The target is a DUF1330 domain-containing protein from Myxococcota.

Target sequence: MAETTLVVTARPNPEAMDSVKAYLGGVQPLLVEAGGQIVKRLQVQDVMSGDAPYRMVLVMDFADDGALKAMLRSDAYQALVPHRDRGFASMDICLASGM

Starting nanobody, with both chains numbered sequentially: QVQLVESGGGLVQAGGSLRLSCAASGSTLRYYTMGWYRQAPGKQREVVATSTDGGTTNYADSVKGRFTISRDNDKNTVDLQMNNLKPEDTADYYCRASAEVGGRSLLDYWGQGTQVTVSS

Folding the sequences together gives this model.
Amino acid sequence: MAETTLVVTARPNPEAMDSVKAYLGGVQPLLVEAGGQIVKRLQVQDVMSGDAPYRMVLVMDFADDGALKAMLRSDAYQALVPHRDRGFASMDICLASGM
Amino acid sequence: QVQLVESGGGLVQAGGSLRLSCAASGSTLRYYTMGWYRQAPGKQREVVATSTDGGTTNYADSVKGRFTISRDNDKNTVDLQMNNLKPEDTADYYCRASAEVGGRSLLDYWGQGTQVTVSS
Repeated sequence: MAETTLVVTARPNPEAMDSVKAYLGGVQPLLVEAGGQIVKRLQVQDVMSGDAPYRMVLVMDFADDGALKAMLRSDAYQALVPHRDRGFASMDICLASGM
Repeated sequence: QVQLVESGGGLVQAGGSLRLSCAASGSTLRYYTMGWYRQAPGKQREVVATSTDGGTTNYADSVKGRFTISRDNDKNTVDLQMNNLKPEDTADYYCRASAEVGGRSLLDYWGQGTQVTVSS
């Protein structure tokens, strides 16, 4: 069974907070149903070096990346994509493994 | 960029009144649970009053009946009316905007604070 970590970085559009809230409110139960365990939820306070374009970071662990990948393809997730695209100036969704 | 700027702090005698205002830019306050918090010297920051995006207000027991939180969506401000002030109300007062879903804060913004001093 693969051990997988979801790493999401995002920059919210403060002019579209209704869409931000709709996406984040809708995606949380889908992530839980897919077996996700939150490691960290972070908001960037200061950029100390580099061009970090994001302001939000989510790190979640999954025992099974199959359910996560299936969730990301699901009709339920796809219904949230318009909210994602309107609510966030950028979002990078990455699967990672420990070294 | 969301910014919160507090104003209205100052020196006031016990029994007096003061009105704090928090002006927001970069976003509209309607999306947020807004709150006033305070921190006295040597103490932890504590919640004073909150107003949810649905209009529900809550107050710390120590200020109930004396303080009133209010929003003005047209001016994009949230105010704290403080009446019958006591020396123990002396603190730095901070405005907070919290974008919440399901009772969980997803984004927090804080102002720099305004000082309130209540003399006896």

All structures and binding outcomes here are computed predictions, not measurements.

## Trial 1

With D53Y in CDR2 and L107N in CDR3, predicted affinity falls sharply, and no reliable pose emerges. In the starting design, the incumbent for now, D53 forms a salt bridge with the target's K21, while L107 rests against the target's P12, M17, Q43 and M56. Tyrosine gives up the charge and asparagine brings a polar amide to a mostly greasy patch, so either could be responsible.

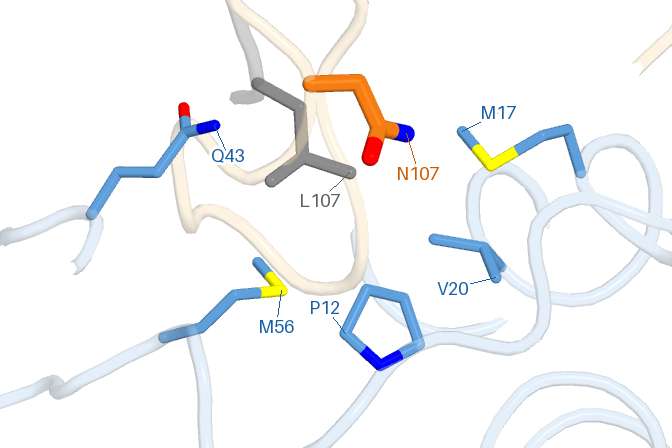
L107N, overlaid on the incumbent's pose near target P12, M17, Q43 and M56, with the old side chain gray, the new one orange and target residues blue. In every panel, a dashed line is a polar contact in that particular model; some don't hold up in repeat predictions, and the text doesn't count them.

## Trial 2

G26R and Y32F in CDR1, together with D108G in CDR3, are expected to help. F32 lies against the target's M17 as the tyrosine did, and G108 keeps the hydrogen bond to target Q43, which needs only the binder's backbone. R26 grazes target P14 as the glycine did and now reaches E15, perhaps adding some charge attraction. No mutation can be credited alone, and all three enter the incumbent.

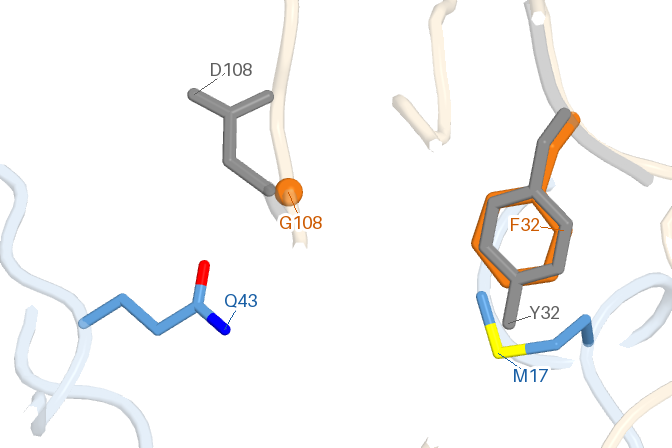
Y32F and D108G with target M17 and Q43.

## Trial 3

Combining F32Y in CDR1 with L107E and Y109Q in CDR3 greatly decreases predicted affinity and leaves the pose uncertain. Tyrosine at 32 was compatible with the starting pose, so suspicion falls on CDR3. Glutamate would put a charge beside the target's P12, M17 and M56, and glutamine removes a ring that brushed target P12 and Q43.

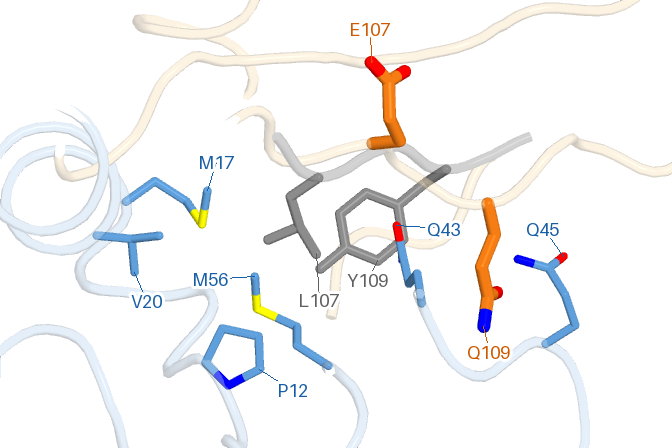
L107E and Y109Q, overlaid on the incumbent's pose near target P12, M17, Q43 and M56.

## Trial 4

The CDR3 pair E100Q and G108H is expected to hurt badly, with no dependable complex modelled. E100 only skims the target's K21, though its negative charge may complement that lysine. Histidine could in principle keep G108's backbone bond to target Q43, so the contacts do not explain a loss this large.

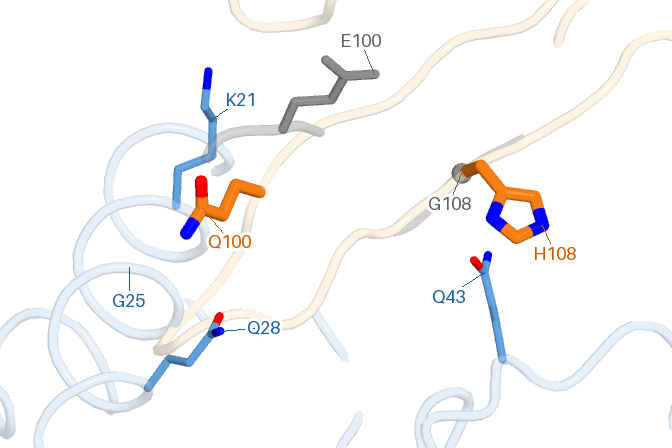
E100Q and G108H, overlaid on the incumbent's pose near target K21, G25, Q28 and Q43.

## Trial 5

R26G and L29I in CDR1, plus E100T in CDR3, send predicted affinity steeply down, and the binder cannot be placed with confidence. Glycine at 26 restores the starting residue, and L29 has no consistent contact with the target. E100 has now been replaced in two poor variants, which suggests it matters, although a change in CDR1's shape is also possible.

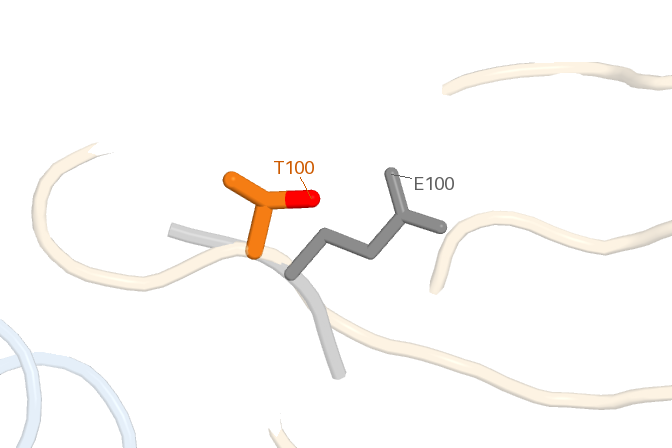
E100T, overlaid on the incumbent's pose, with no target residue near enough to draw.

## Trial 6

When CDR3 takes R104M and L107F, predicted affinity decreases. Methionine removes a positive charge from beside the target's R41, which ought to be welcome, though it makes only glancing contact there. F107 keeps the leucine's partners and adds target V20. A rigid ring may fit this patch less well despite touching more of it.

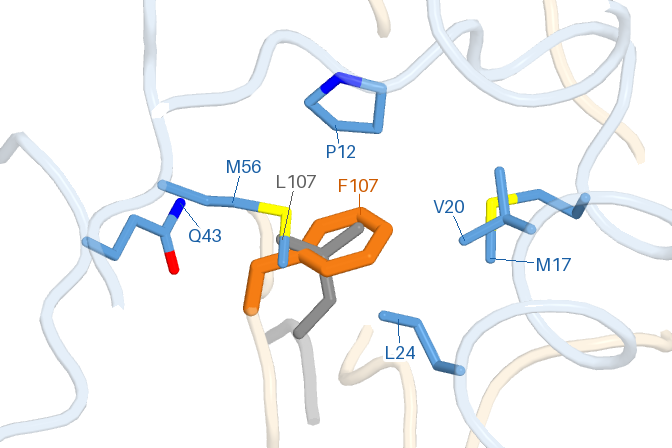
L107F among target P12, M17, V20, L24, Q43 and M56.

## Trial 7

A99V and R104M, both in CDR3, leave predicted affinity essentially unchanged, and the incumbent stays. V99 leans on the target's K21 as alanine did, while M104 trades the repulsion from target R41 for contact with I38. Meanwhile the binder's Y31 loses its backbone bond to K21 and its V101 loses contact with that lysine, possibly cancelling any gain. Since R104M is tolerated here, L107F looks the likelier problem in trial 6.

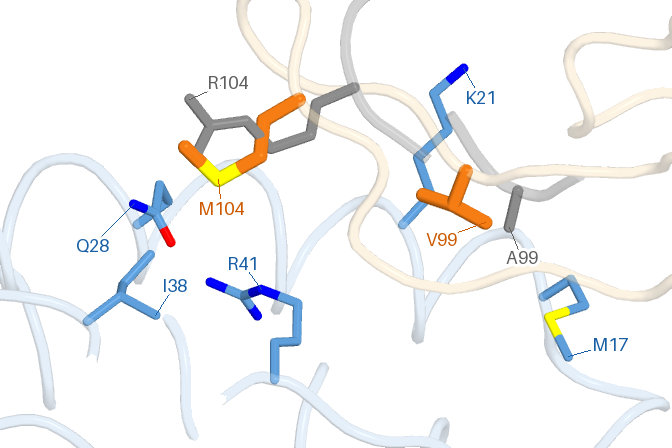
R104M and A99V with target K21, I38 and R41.

## Trial 8

With F32W in CDR1 and L106F and L107V in CDR3, predicted affinity falls a long way. W32 still meets the target's M17, and F106 adds target R41 to its contact with L24. Other CDR3 residues gain contacts too. But V107 keeps only target Q43, letting go of P12, M17 and M56, and the gains elsewhere apparently cannot compensate.

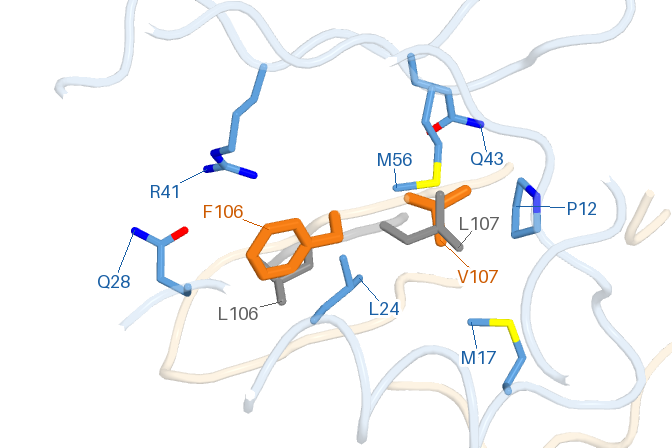
L107V and L106F near target P12, M17, L24, R41, Q43 and M56.

## Trial 9

Y31L in CDR1 and L107V in CDR3 together are expected to hurt severely. L31 preserves the tyrosine's contacts with the target's M17 and D18, along with its backbone bond to K21. V107 holds on to target M56 alone. Valine is one carbon shorter than leucine and again seems unable to span the patch, though losing the ring at 31 may contribute.

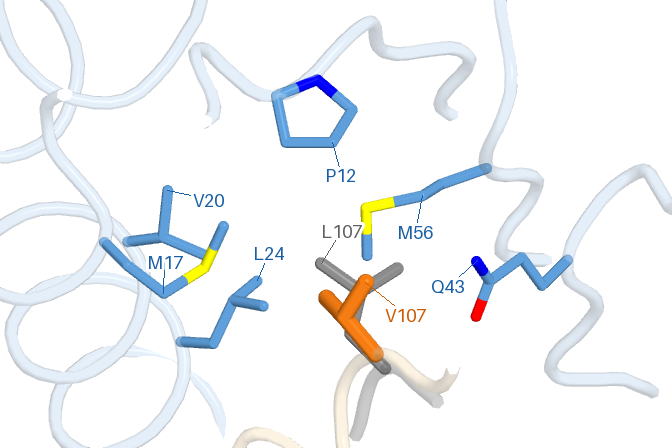
L107V facing target P12, M17, Q43 and M56.

## Trial 10

Predicted affinity rises with S27T in CDR1 and G108Y in CDR3. T27 keeps serine's hydrogen bond to the backbone of target P14 and still sits against that proline, now with an extra methyl group. Y108 adds side-chain contact with target Q43 to the existing backbone bond, and the binder's framework residue V2 settles against P14. The gain plausibly comes from adding contact while preserving both bonds. Both mutations join the incumbent.

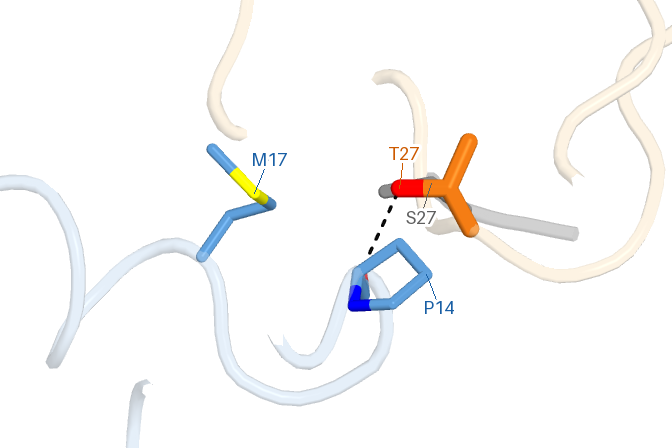
S27T beside target P14 and M17.

## Trial 11

A99I, L106V and Y108V all fall in CDR3, and predicted affinity increases. I99 stays against the target's K21, V106 touches target R41 as well as L24, and V108 keeps the backbone bond to target Q43 without the ring's contact. The binder's V101 shifts from K21 to the target's L24 and Q28. All three new residues are beta-branched, which may favor a loop shape that suits the target's helix. They are carried forward together.

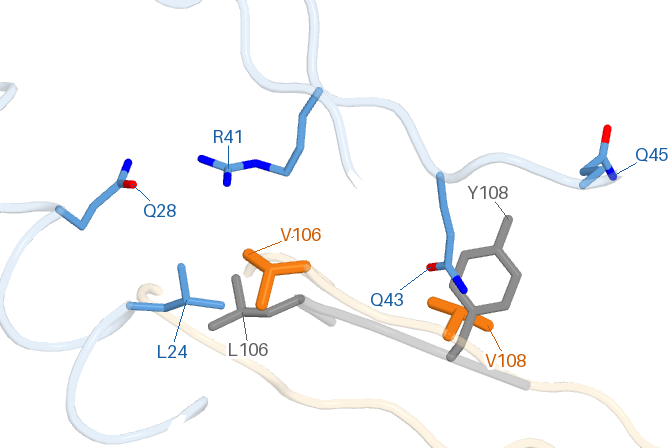
L106V and Y108V near target L24, R41 and Q43.

## Trial 12

E100R and S105I in CDR3 bring a large decrease in predicted affinity, with no trustworthy pose. The old residues only brush the target, E100 at K21 and S105 at R41. Reversing the charge near a lysine could be costly, and isoleucine could distort the loop, but such light contacts settle neither idea.

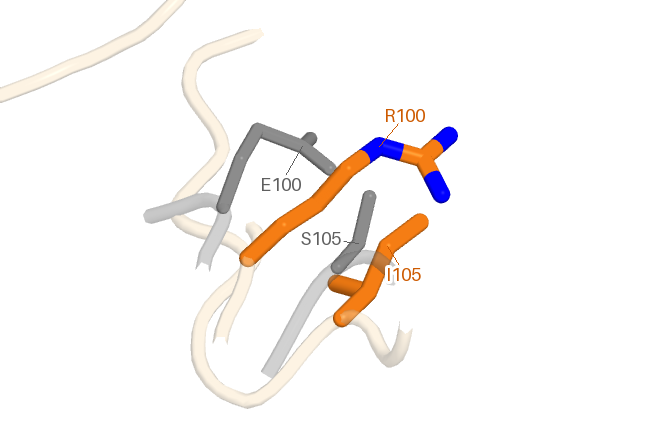
E100R and S105I, overlaid on the incumbent's pose, with no target residue close enough to show.

## Trial 13

The combination of T27S in CDR1 with E100Y and L107K in CDR3 is expected to hurt greatly, and the binding mode becomes unclear. Serine at 27 has already made the bond to target P14, so it is the least likely cause. Lysine would bring a charge into the patch around target M17 and M56, while tyrosine removes the acid near target K21.

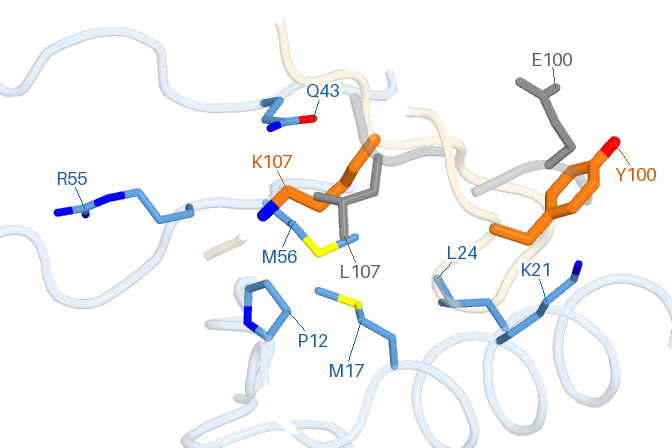
L107K and E100Y, overlaid on the incumbent's pose near target P12, M17, K21, Q43 and M56.

## Trial 14

After T28L in CDR1 and S105F and V106L in CDR3, predicted affinity falls. L28 loses threonine's faint contact with the target's P14, and F105 only skims target R41, as serine did. L106 touches the same target residues as valine, L24 and R41, but the binder's V101 slips off target Q28. The added bulk may nudge the loop without gaining any new partner.

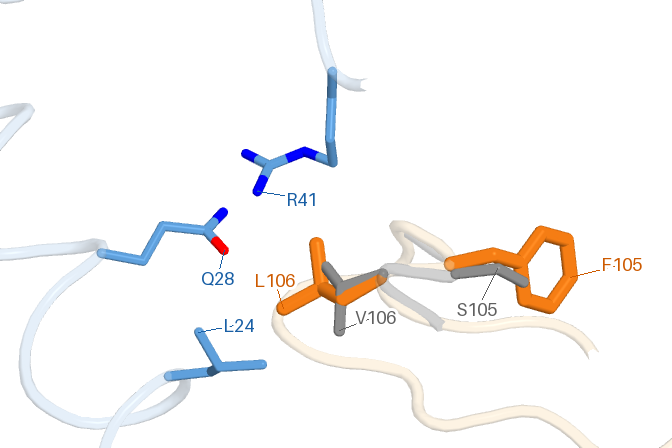
V106L and S105F with target L24, Q28 and R41.

## Trial 15

Y31F in CDR1 paired with Y109R in CDR3 makes predicted affinity fall sharply, and no convincing pose is found. Y31 lies against the target's M17 and D18, and phenylalanine removes only its hydroxyl. Arginine is the bigger change, replacing a ring at the edge of target P12, M17 and Q43 with a charge. Y109 may support the loop, but the two effects cannot be separated.

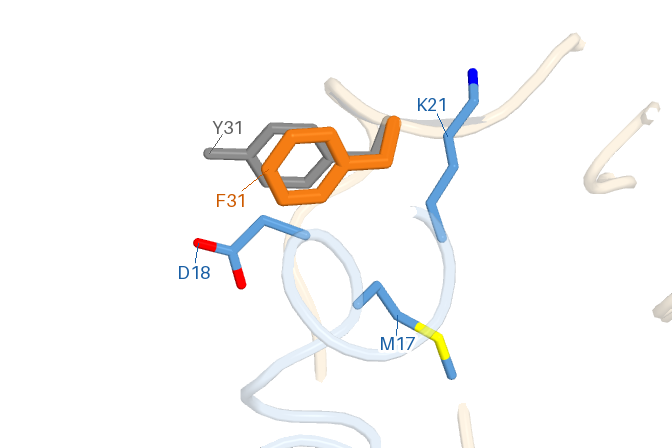
Y31F, overlaid on the incumbent's pose beside target M17, D18 and K21.

## Trial 16

With Y31W, D53S and I99V, one in each CDR, predicted affinity decreases steeply. W31 retains the target's M17 and D18, and V99 still touches target K21. S53, however, offers that lysine only a hydrogen bond in place of a salt bridge, and the binder's V101 loses target G25. The missing charge pair is a plausible cause, though it is not tested alone.

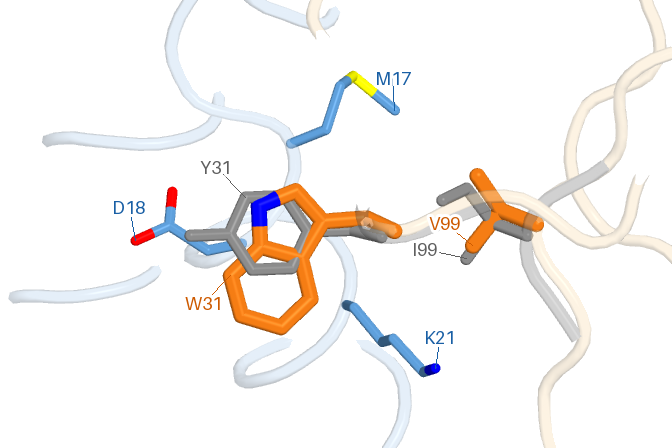
Y31W and I99V against target M17, D18 and K21.

## Trial 17

T27F and F32W in CDR1, with V106Q in CDR3, are expected to hurt considerably. F27 has no hydroxyl to bond with the backbone of target P14 and hardly reaches it. W32 stays on target M17, while Q106 keeps target L24 but loses R41. The binder's V101 moves from target G25 and Q28 back to K21. New contacts from the binder's I99 and S105 do not appear to offset these losses.

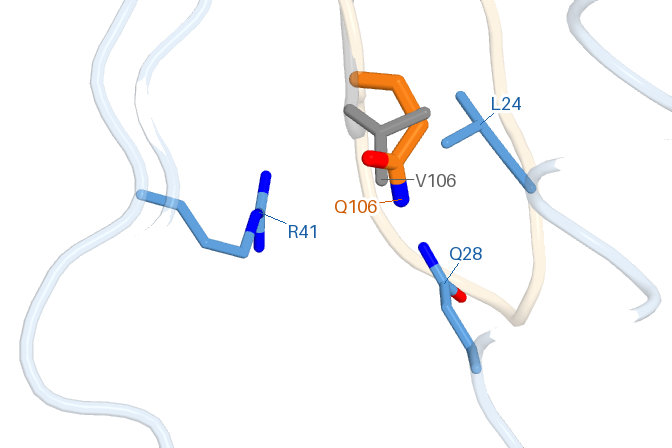
V106Q near target L24, Q28 and R41.

## Trial 18

Predicted affinity falls heavily with T27K in CDR1 and Y109G in CDR3, and the pose is left in doubt. Lysine lacks the short hydroxyl side chain that bonds to the target's P14. Glycine strips away the ring bordering target P12, M17 and Q43 and could loosen the loop. Either might explain the result.

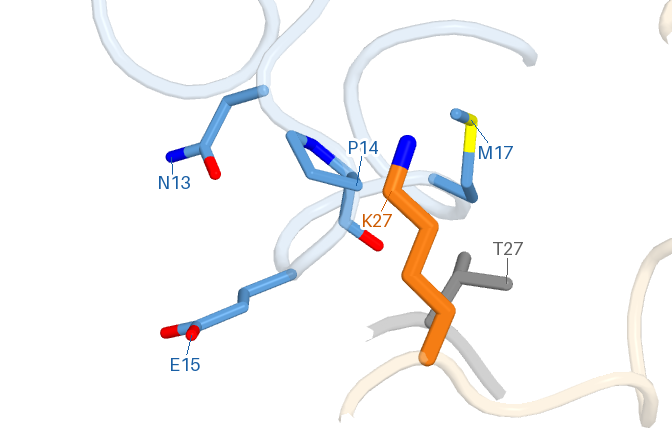
T27K, overlaid on the incumbent's pose near target N13, P14, E15 and M17.

## Trial 19

T27L and T28F in CDR1, alongside V108S in CDR3, produce a large decrease in predicted affinity. L27 touches the target's P14 and M17 but loses the hydrogen bond, and F28 finds no lasting partner. S108 keeps the backbone bond to target Q43. Elsewhere, the binder's V101 leaves target L24 and its L107 leaves target P12, hinting that the fit loosens beyond the mutated sites, even though R104 no longer sits close to target R41.

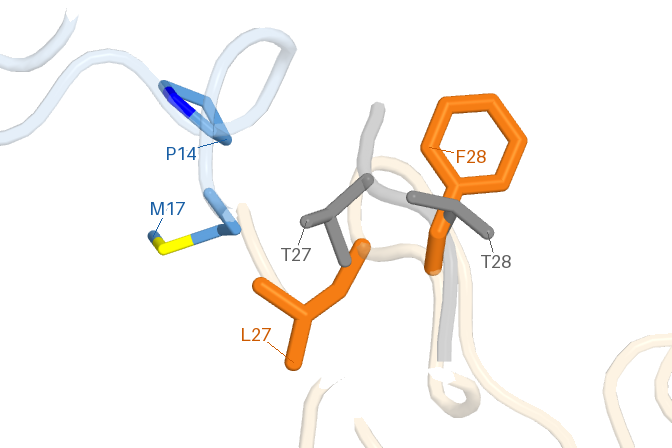
T27L and T28F beside target P14 and M17.

## What the target wants

The best design overall comes from trial 11 and differs from the start by G26R, S27T, Y32F, A99I, L106V and D108V. Its predicted affinity is far higher, and its interface is modelled with confidence.

Final sequence: QVQLVESGGGLVQAGGSLRLSCAASRTTLRYFTMGWYRQAPGKQREVVATSTDGGTTNYADSVKGRFTISRDNDKNTVDLQMNNLKPEDTADYYCRASIEVGGRSVLVYWGQGTQVTVSS

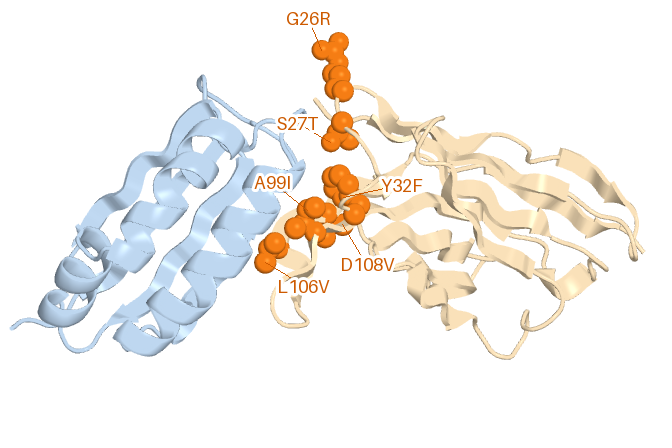
The whole final complex, with the target pale blue, the binder pale orange and side chains that differ from the start as orange spheres.

Every trial combines mutations, so these preferences are inferences. The predictions favor leucine at binder position 107, spanning the target's P12, M17, Q43 and M56. Shorter, aromatic, polar and charged replacements all appear only in variants that fare worse. Around it, they favor aliphatic side chains: I99 on target K21, V101 on target L24, G25 and Q28, and V106 on target L24 and R41. Binder position 108 bonds to target Q43 through its backbone and accepts quite different side chains.

In CDR1, the predictions favor a small hydroxyl residue at 27 to bond with target P14, and Y31 and F32 to cover target M17. In CDR2, they favor the negative charge of D53 opposite target K21.

The changes to avoid, by these predictions, include bulky residues at binder position 27 and tryptophan at 31 or 32. Replacing the binder's E100 or Y109 is also risky: both touch the target only lightly, yet no variant that alters either has a reliable pose. The binder's R104 still sits near target R41, but removing that like-charge pairing with methionine brings no predicted gain in the combinations tried.